Client: My target is an archaeal KRR1 small subunit processome component second KH domain-containing protein: MQTVYIPKERLRRLKQDRGQVSRVEKLCNCKISIDTDNEFVEVSGEAYGEYTAKNIVYAFGRGFEMDLACKLSEMDYYFSSINLDEALSSEKRIKQVKARIIGESGRTKTYIEQVSGAKISIYGNTVSFIGRIEEINEAETAVNTLIDGGTHRLAYIKMEAAHRKNKADAKKAAF

My starting minibinder is: MTKKEKLEQLKKKTERLIEYLKKNPNNIMSISLAPVEKPTSDVPEQIEQLKKLIEIIDEMIKKLE

Structure prediction before any mutation:
């Protein structure tokens, strides 16, 4: 049995749409129990199903929609999360960094997603990623540059270089 | 898919992540395939946690034999 703590607002969404819970239960061959009073989800099943469902539910708790979170059951999809509380010393700096990652009209986040292929969720004090390993590496390269105080230009240069390298390596592996 | 095949798939997914981290020792990603009680950006520690998961998966596969 595994316990997953997610924000109360996300738990309410799961409770309102039991079809999402049933989808995960079928996908992972597990049983999911929602405890709204204590603000957690319990997952029971075989160890494979428990680990996979925990990742899916956790990703949903970080602001991803269930359609995307369920891709974590697939071989090529991974989840990654950066906790800004641990990276930064104040709420003021966290707000500044989140604004830099999103960018004006969401342009920065959109560009990072377009180049890397990863999907990004900014929820509470976390920045989370779903994608293939190389896609997450590219997106996190940009995001970590911004967290460290680098310019957007520097973040994009580093990400685009990683993207070109990863594309070249993928062509060689495909042959 | 059988239970064994699903466990083998999870093992391969975990091994691919370990291989990536070995090739990228300056990686600061916090990738999770399984419940992580204490996330870390330390690559050797990430690899060690993933190796422990493989041990658990191998024990589960052995129980199916």

How does it sit?

Consultant: The structures and binding outcomes here all come from computation, not measurement. The binder's first helix lies across target Tyr48, Met75, Tyr78 and Ile133. Its short strand pairs with the backbone of target Phe79 and Ser81, and the flanking loops reach target Asn144 on one side and Tyr51 on the other.

Client: In the first helix, Lys13 hydrogen-bonds to the backbone of target Leu72, Glu74 and Tyr77. On the strand, Ser30 pairs with target Ser81. Would K13V/S30T be worth keeping?

Consultant: No, predicted binding declines, and no reliable pose emerges. Valine cannot make lysine's side-chain hydrogen bonds, a plausible cause, though this variant doesn't separate the substitutions.

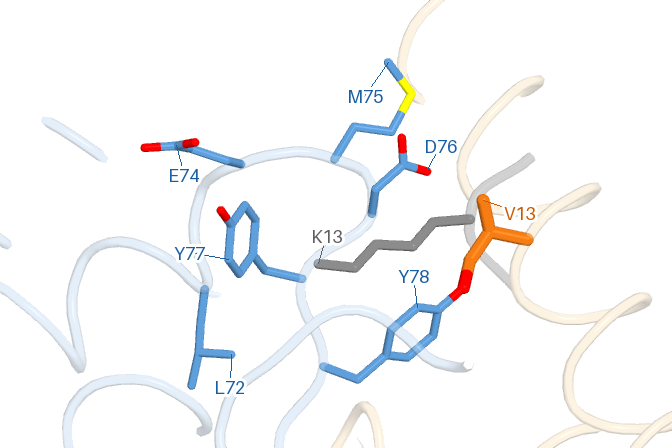
K13V beside target Leu72 and Glu74 through Tyr78, with the old side chain gray, the new one orange and target residues blue. These views use one predicted model apiece and draw its polar contacts as dashes; the text counts only contacts that most of the models share.

Client: Binder Lys12, next door, only grazes target Met75. What does K12H do to affinity?

Consultant: Nothing meaningful; modelled affinity holds steady. Histidine rests against Met75, apparently adding little.

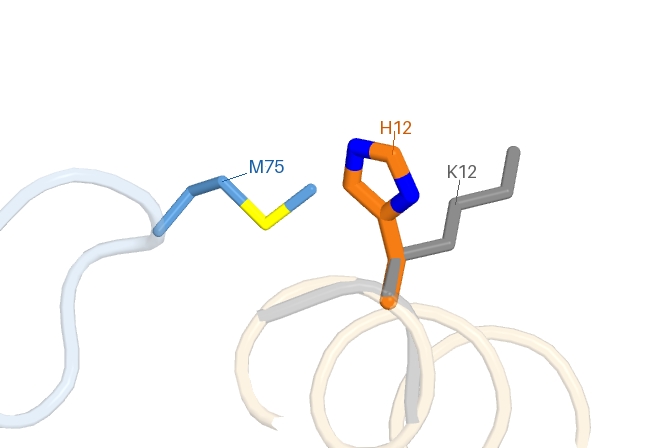
K12H beside target Met75.

Client: Back to Lys13 and its bonds to the target backbone. Does K13D give better affinity than the starting design, our reference?

Consultant: No, far poorer predicted affinity, with no dependable placement of the binder. Aspartate is short and negative, probably a bad match for backbone carbonyl oxygens and nearby target Asp76.

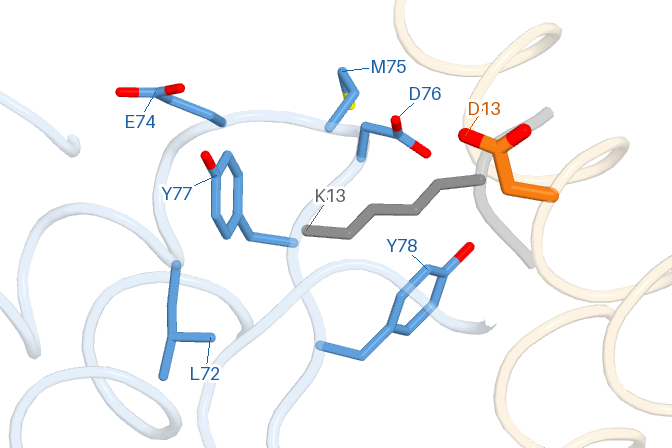
K13D beside target Leu72 and Glu74 through Tyr78.

Client: Leu17, in the first helix, leans on target Ile133. I'm worried L17H might wreck binding. Should I be?

Consultant: No, it seems to leave predicted binding alone. Histidine meets target Tyr78 instead, and binder Tyr20 swaps its hydrogen bond from target Asn137 to Glu140. Gains and losses may cancel.

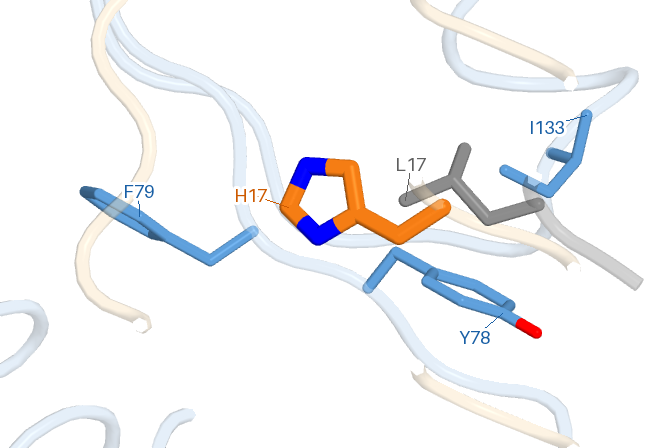
L17H with target Tyr78, Phe79 and Ile133.

Client: Lys3, near that helix's start, forms a salt bridge with target Glu46. Does K3E bring stronger binding than the reference?

Consultant: Yes, stronger binding is predicted, and this variant becomes the reference. Glu3 sits near the like charge of Glu46 but hydrogen-bonds to the backbone of target Tyr48. Accepting that bond, which lysine's side chain cannot do, may outweigh the repulsion. Binder Leu17 and Met29 also gain contact with target Tyr78 and Ile82, respectively.

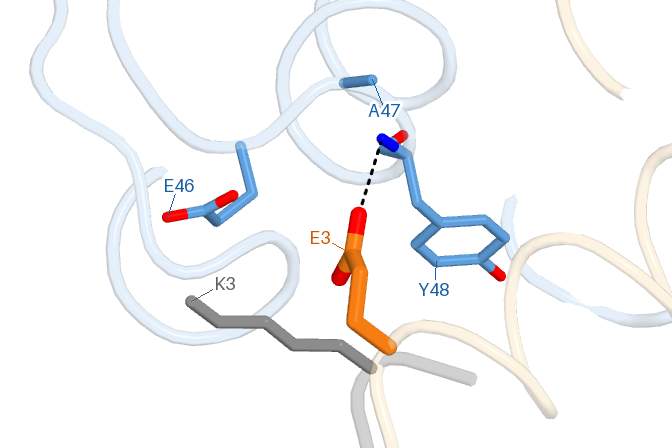
K3E with target Glu46, Ala47 and Tyr48.

Client: Arg16, on the same helix, forms a salt bridge with target Asp76. What would you anticipate from R16L?

Consultant: A decline in predicted binding. Leucine only brushes target Met75, Tyr78 and Ile133, probably too little to replace the charge pair.

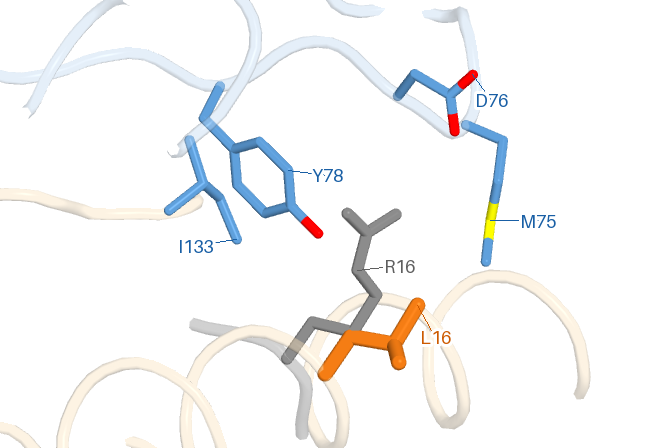
R16L with target Met75, Asp76, Tyr78 and Ile133.

Client: Leu33, in the loop after the strand, touches target Tyr51 and Tyr78, and its backbone bonds to target Asn55. Would L33F be worth keeping?

Consultant: Not especially; computed binding barely changes. Phenylalanine merely skims Asn55, suggesting that leucine's particular packing is dispensable.

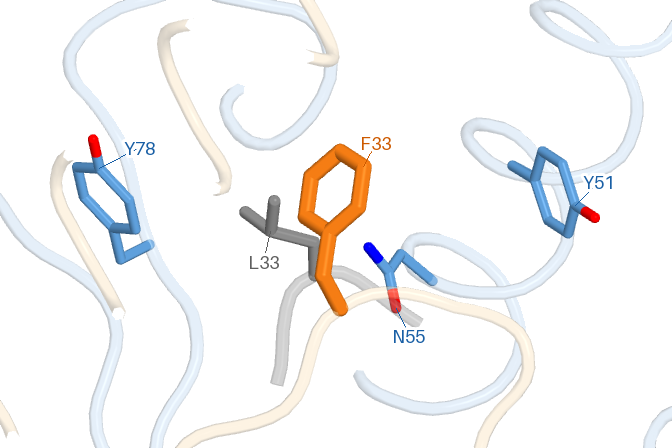
L33F with target Tyr51, Asn55 and Tyr78.

Client: Binder Ala34 follows it, resting on target Tyr51 and bonding through its backbone to Tyr51 and Asn55. What does A34F do to affinity?

Consultant: Predicted affinity holds steady. The ring lies against target Lys54 while alanine's contacts disappear, perhaps an even trade.

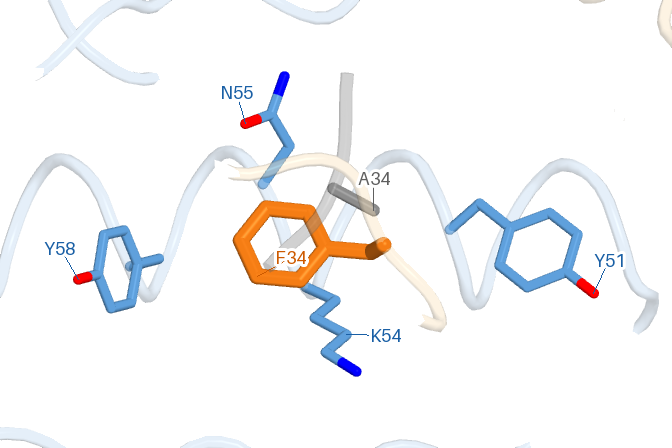
A34F with target Tyr51, Lys54, Asn55 and Tyr58.

Client: Binder Glu3 touches target Glu46 and bonds to the backbone of target Tyr48. Does E3F give better affinity than the reference?

Consultant: No, poorer modelled affinity. Phenylalanine still touches Glu46 but cannot make the hydrogen bond, which seems to matter more than relieving charge repulsion.

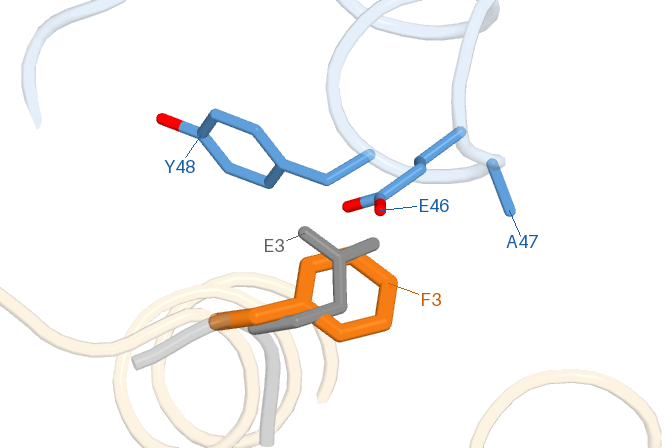
E3F with target Glu46, Ala47 and Tyr48.

Client: Binder Lys13 holds the target's backbone around Glu74, and Arg16 pairs with target Asp76. Should I worry that K13M/R16H might wreck binding?

Consultant: Yes, binding is predicted to worsen. Met13 keeps the packing and backbone bond with target Tyr78, and His16 touches target Ile133. Lysine's side-chain bonds and the salt bridge both go, as does binder Leu7's contact with target Tyr48. Any of these losses could contribute.

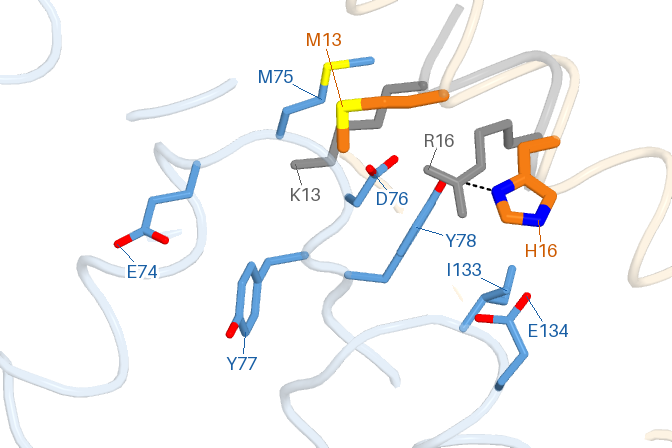
K13M/R16H with target Glu74 through Tyr78, Ile133 and Glu134.

Client: Take Glu3 again, bonded to target Tyr48, along with Leu33, which lies on target Tyr51 and Tyr78. Does E3M/L33N bring stronger binding?

Consultant: No, computed binding weakens. Met3 contacts Tyr48 without the hydrogen bond, and Asn33 hardly reaches the other two tyrosines. The lost bond echoes E3F, but either substitution could be responsible.

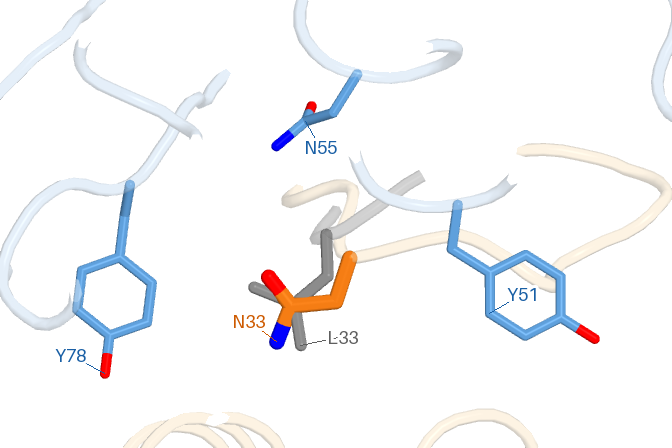
L33N with target Tyr51, Asn55 and Tyr78.

Client: On the strand, Ser32 pairs backbone to backbone with target Phe79. What would you anticipate from S32Y?

Consultant: A predicted improvement, so it joins K3E in the reference. Tyrosine keeps the pairing and lays its ring against target Tyr58 and Phe79, likely covering aromatic surface that serine cannot reach. Binder Met29 also picks up target Ile136.

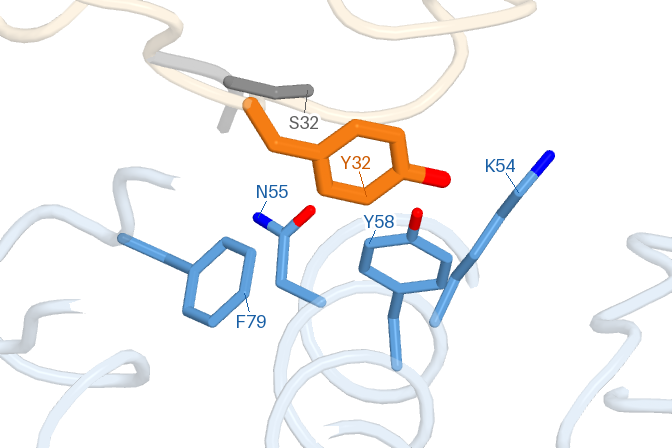
S32Y with target Lys54, Asn55, Tyr58 and Phe79.

Client: In the second helix, Leu53 and Ile56 both graze target Tyr51. Would L53K/I56T be worth adopting?

Consultant: No, predicted binding declines. Lys53 finds no lasting contact, Thr56 stays marginal, and binder Ala34 loses its hold on target Lys54 and Asn55, although Leu33 gains contact with target Tyr78. Polar replacements might disturb the binder's own packing, but the contacts don't settle the cause.

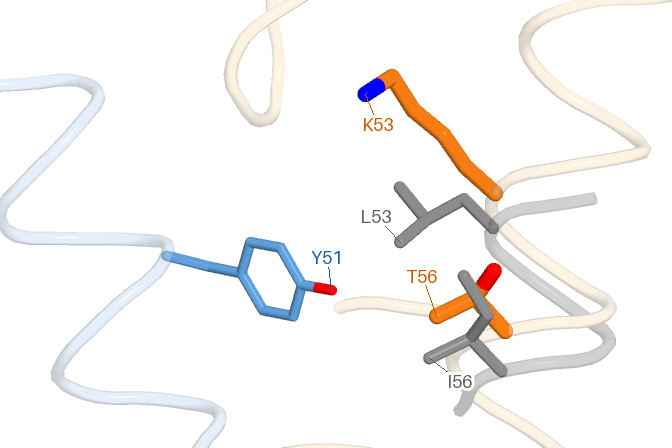
L53K/I56T beside target Tyr51.

Client: Ile28, in the loop before the strand, scarcely meets target Glu140 and Asn144, while strand residue Ile31 sits on target Tyr78 and Ser80. What does I28R/I31F do to affinity?

Consultant: It raises predicted affinity greatly, and both substitutions enter the reference. Arg28 forms a salt bridge with target Asp148, lies along Asn144 and bonds through its backbone to Glu140. Phe31 keeps isoleucine's contacts and extends to target Ile136. Target Lys54 also gains packing from binder Tyr32 and a salt bridge with binder Glu37. Charge pairing and fuller packing probably help, but neither substitution can be credited alone.

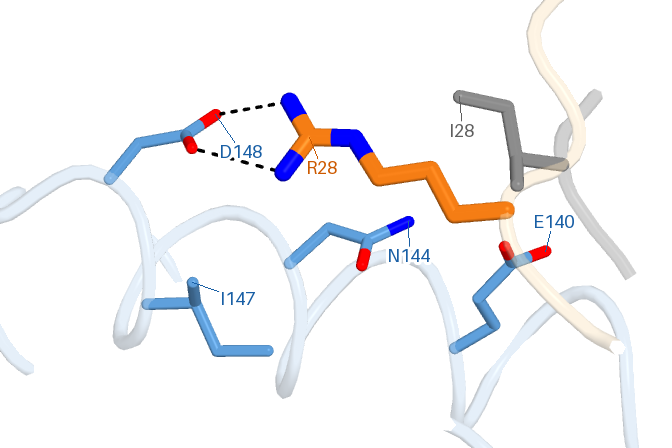
I28R with target Glu140, Asn144, Ile147 and Asp148.

Client: Binder Ser30 still pairs with target Ser81. Does S30T alone give better affinity than the reference?

Consultant: No, predicted affinity is about equal. Threonine preserves the backbone pairing, though the bridge from binder Glu37 to target Lys54 drops out. This points to K13V as the likelier problem in the earlier pair, allowing for the changed background.

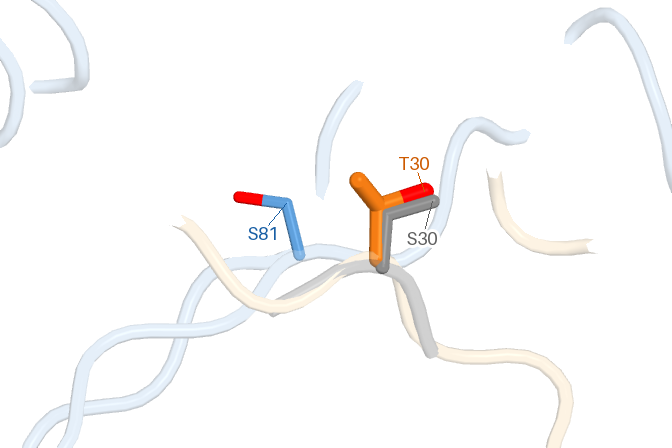
S30T beside target Ser81.

Client: Binder Phe31 now covers target Tyr78, Ser80 and Ile136. I'm worried F31W might wreck binding. Should I be?

Consultant: No, modelled binding stays much the same. Tryptophan keeps those contacts and adds target Ile133, while binder Arg16 loses a salt bridge with target Glu134. There seems to be room for the larger ring, without net benefit.

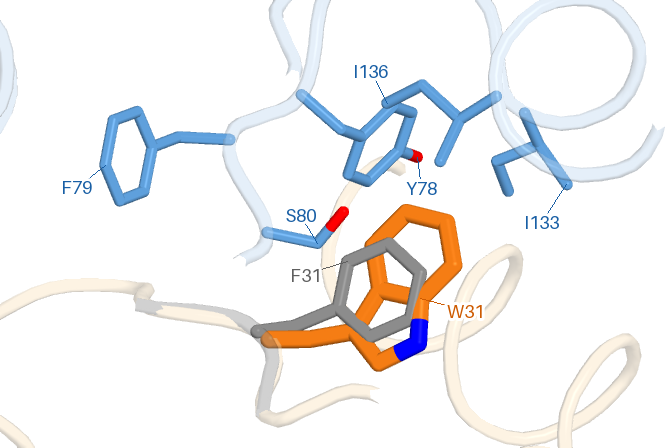
F31W with target Tyr78, Phe79, Ser80, Ile133 and Ile136.

Client: Binder Lys13 still bonds to the backbone of target Leu72, Glu74 and Tyr77. Does K13R bring stronger binding?

Consultant: No; predicted binding matches the reference. Arginine loses the bonds to Leu72 and Glu74 but keeps the one to Tyr77, plus the contacts with target Met75 and Tyr78. A long, positive hydrogen-bond donor appears to suffice.

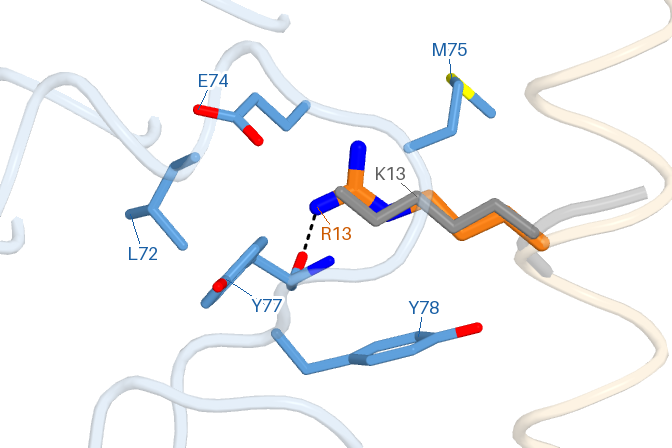
K13R with target Leu72, Glu74, Met75, Tyr77 and Tyr78.

Client: Leu10, in the first helix, nestles against target Tyr48 and Tyr51. What would you anticipate from L10V?

Consultant: Essentially no change in computed binding. The shorter valine reaches only Tyr48, so this position's contact with Tyr51 seems expendable.

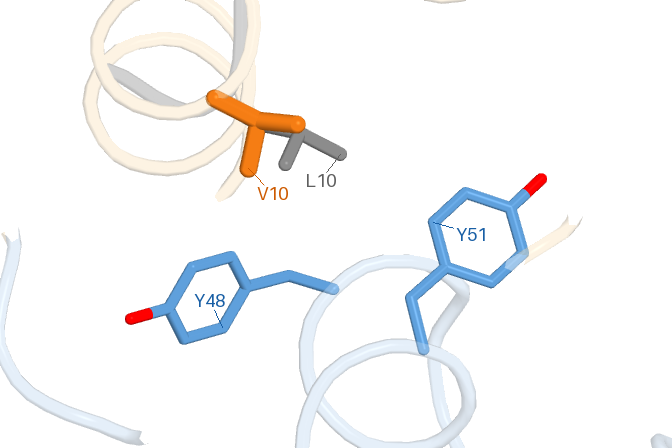
L10V with target Tyr48 and Tyr51.

Client: Which design comes out best overall?

Consultant: The K3E/I28R/I31F/S32Y variant, which has a confidently modelled interface and is predicted to bind far better than the start: MTEKEKLEQLKKKTERLIEYLKKNPNNRMSFYLAPVEKPTSDVPEQIEQLKKLIEIIDEMIKKLE

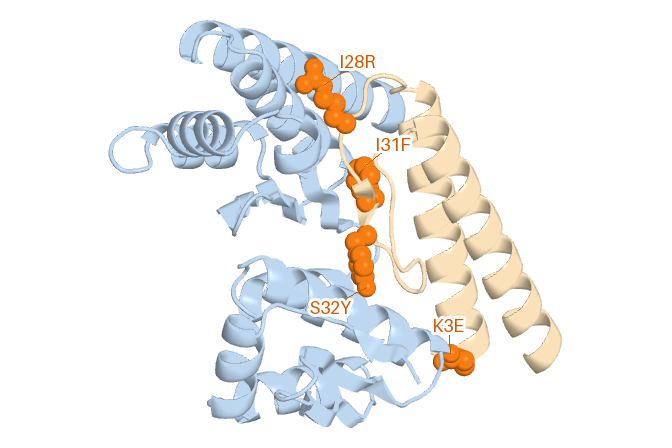
The whole final complex, with the target pale blue, the binder pale orange and the K3E/I28R/I31F/S32Y side chains as orange spheres.

Client: So what does this target want from a binder?

Consultant: The predictions favor a strand paired with target Phe79 and Ser81 and carrying aromatic side chains: tyrosine at binder position 32 against target Tyr58 and Phe79, and phenylalanine or tryptophan at 31 toward target Tyr78 and Ile136. They favor arginine at 28, facing target Asp148, although its benefit is seen only together with Phe31.

On the binder's first helix, they favor a hydrogen-bond acceptor such as glutamate at 3, lysine or arginine at 13 for the target's loop backbone, and arginine at 16 for target Asp76. Binder positions 10, 12, 17, 30 and 34 tolerate the replacements discussed, as 33 does phenylalanine, but extra bulk alone brings no expected gain.

Above all, they disfavor aspartate at 13. They also argue against trading the polar contacts at 3, 13 and 16 for hydrophobic ones, and against making 53 and 56 polar together, though the evidence on hydrophobic residues at 13 comes only from paired substitutions.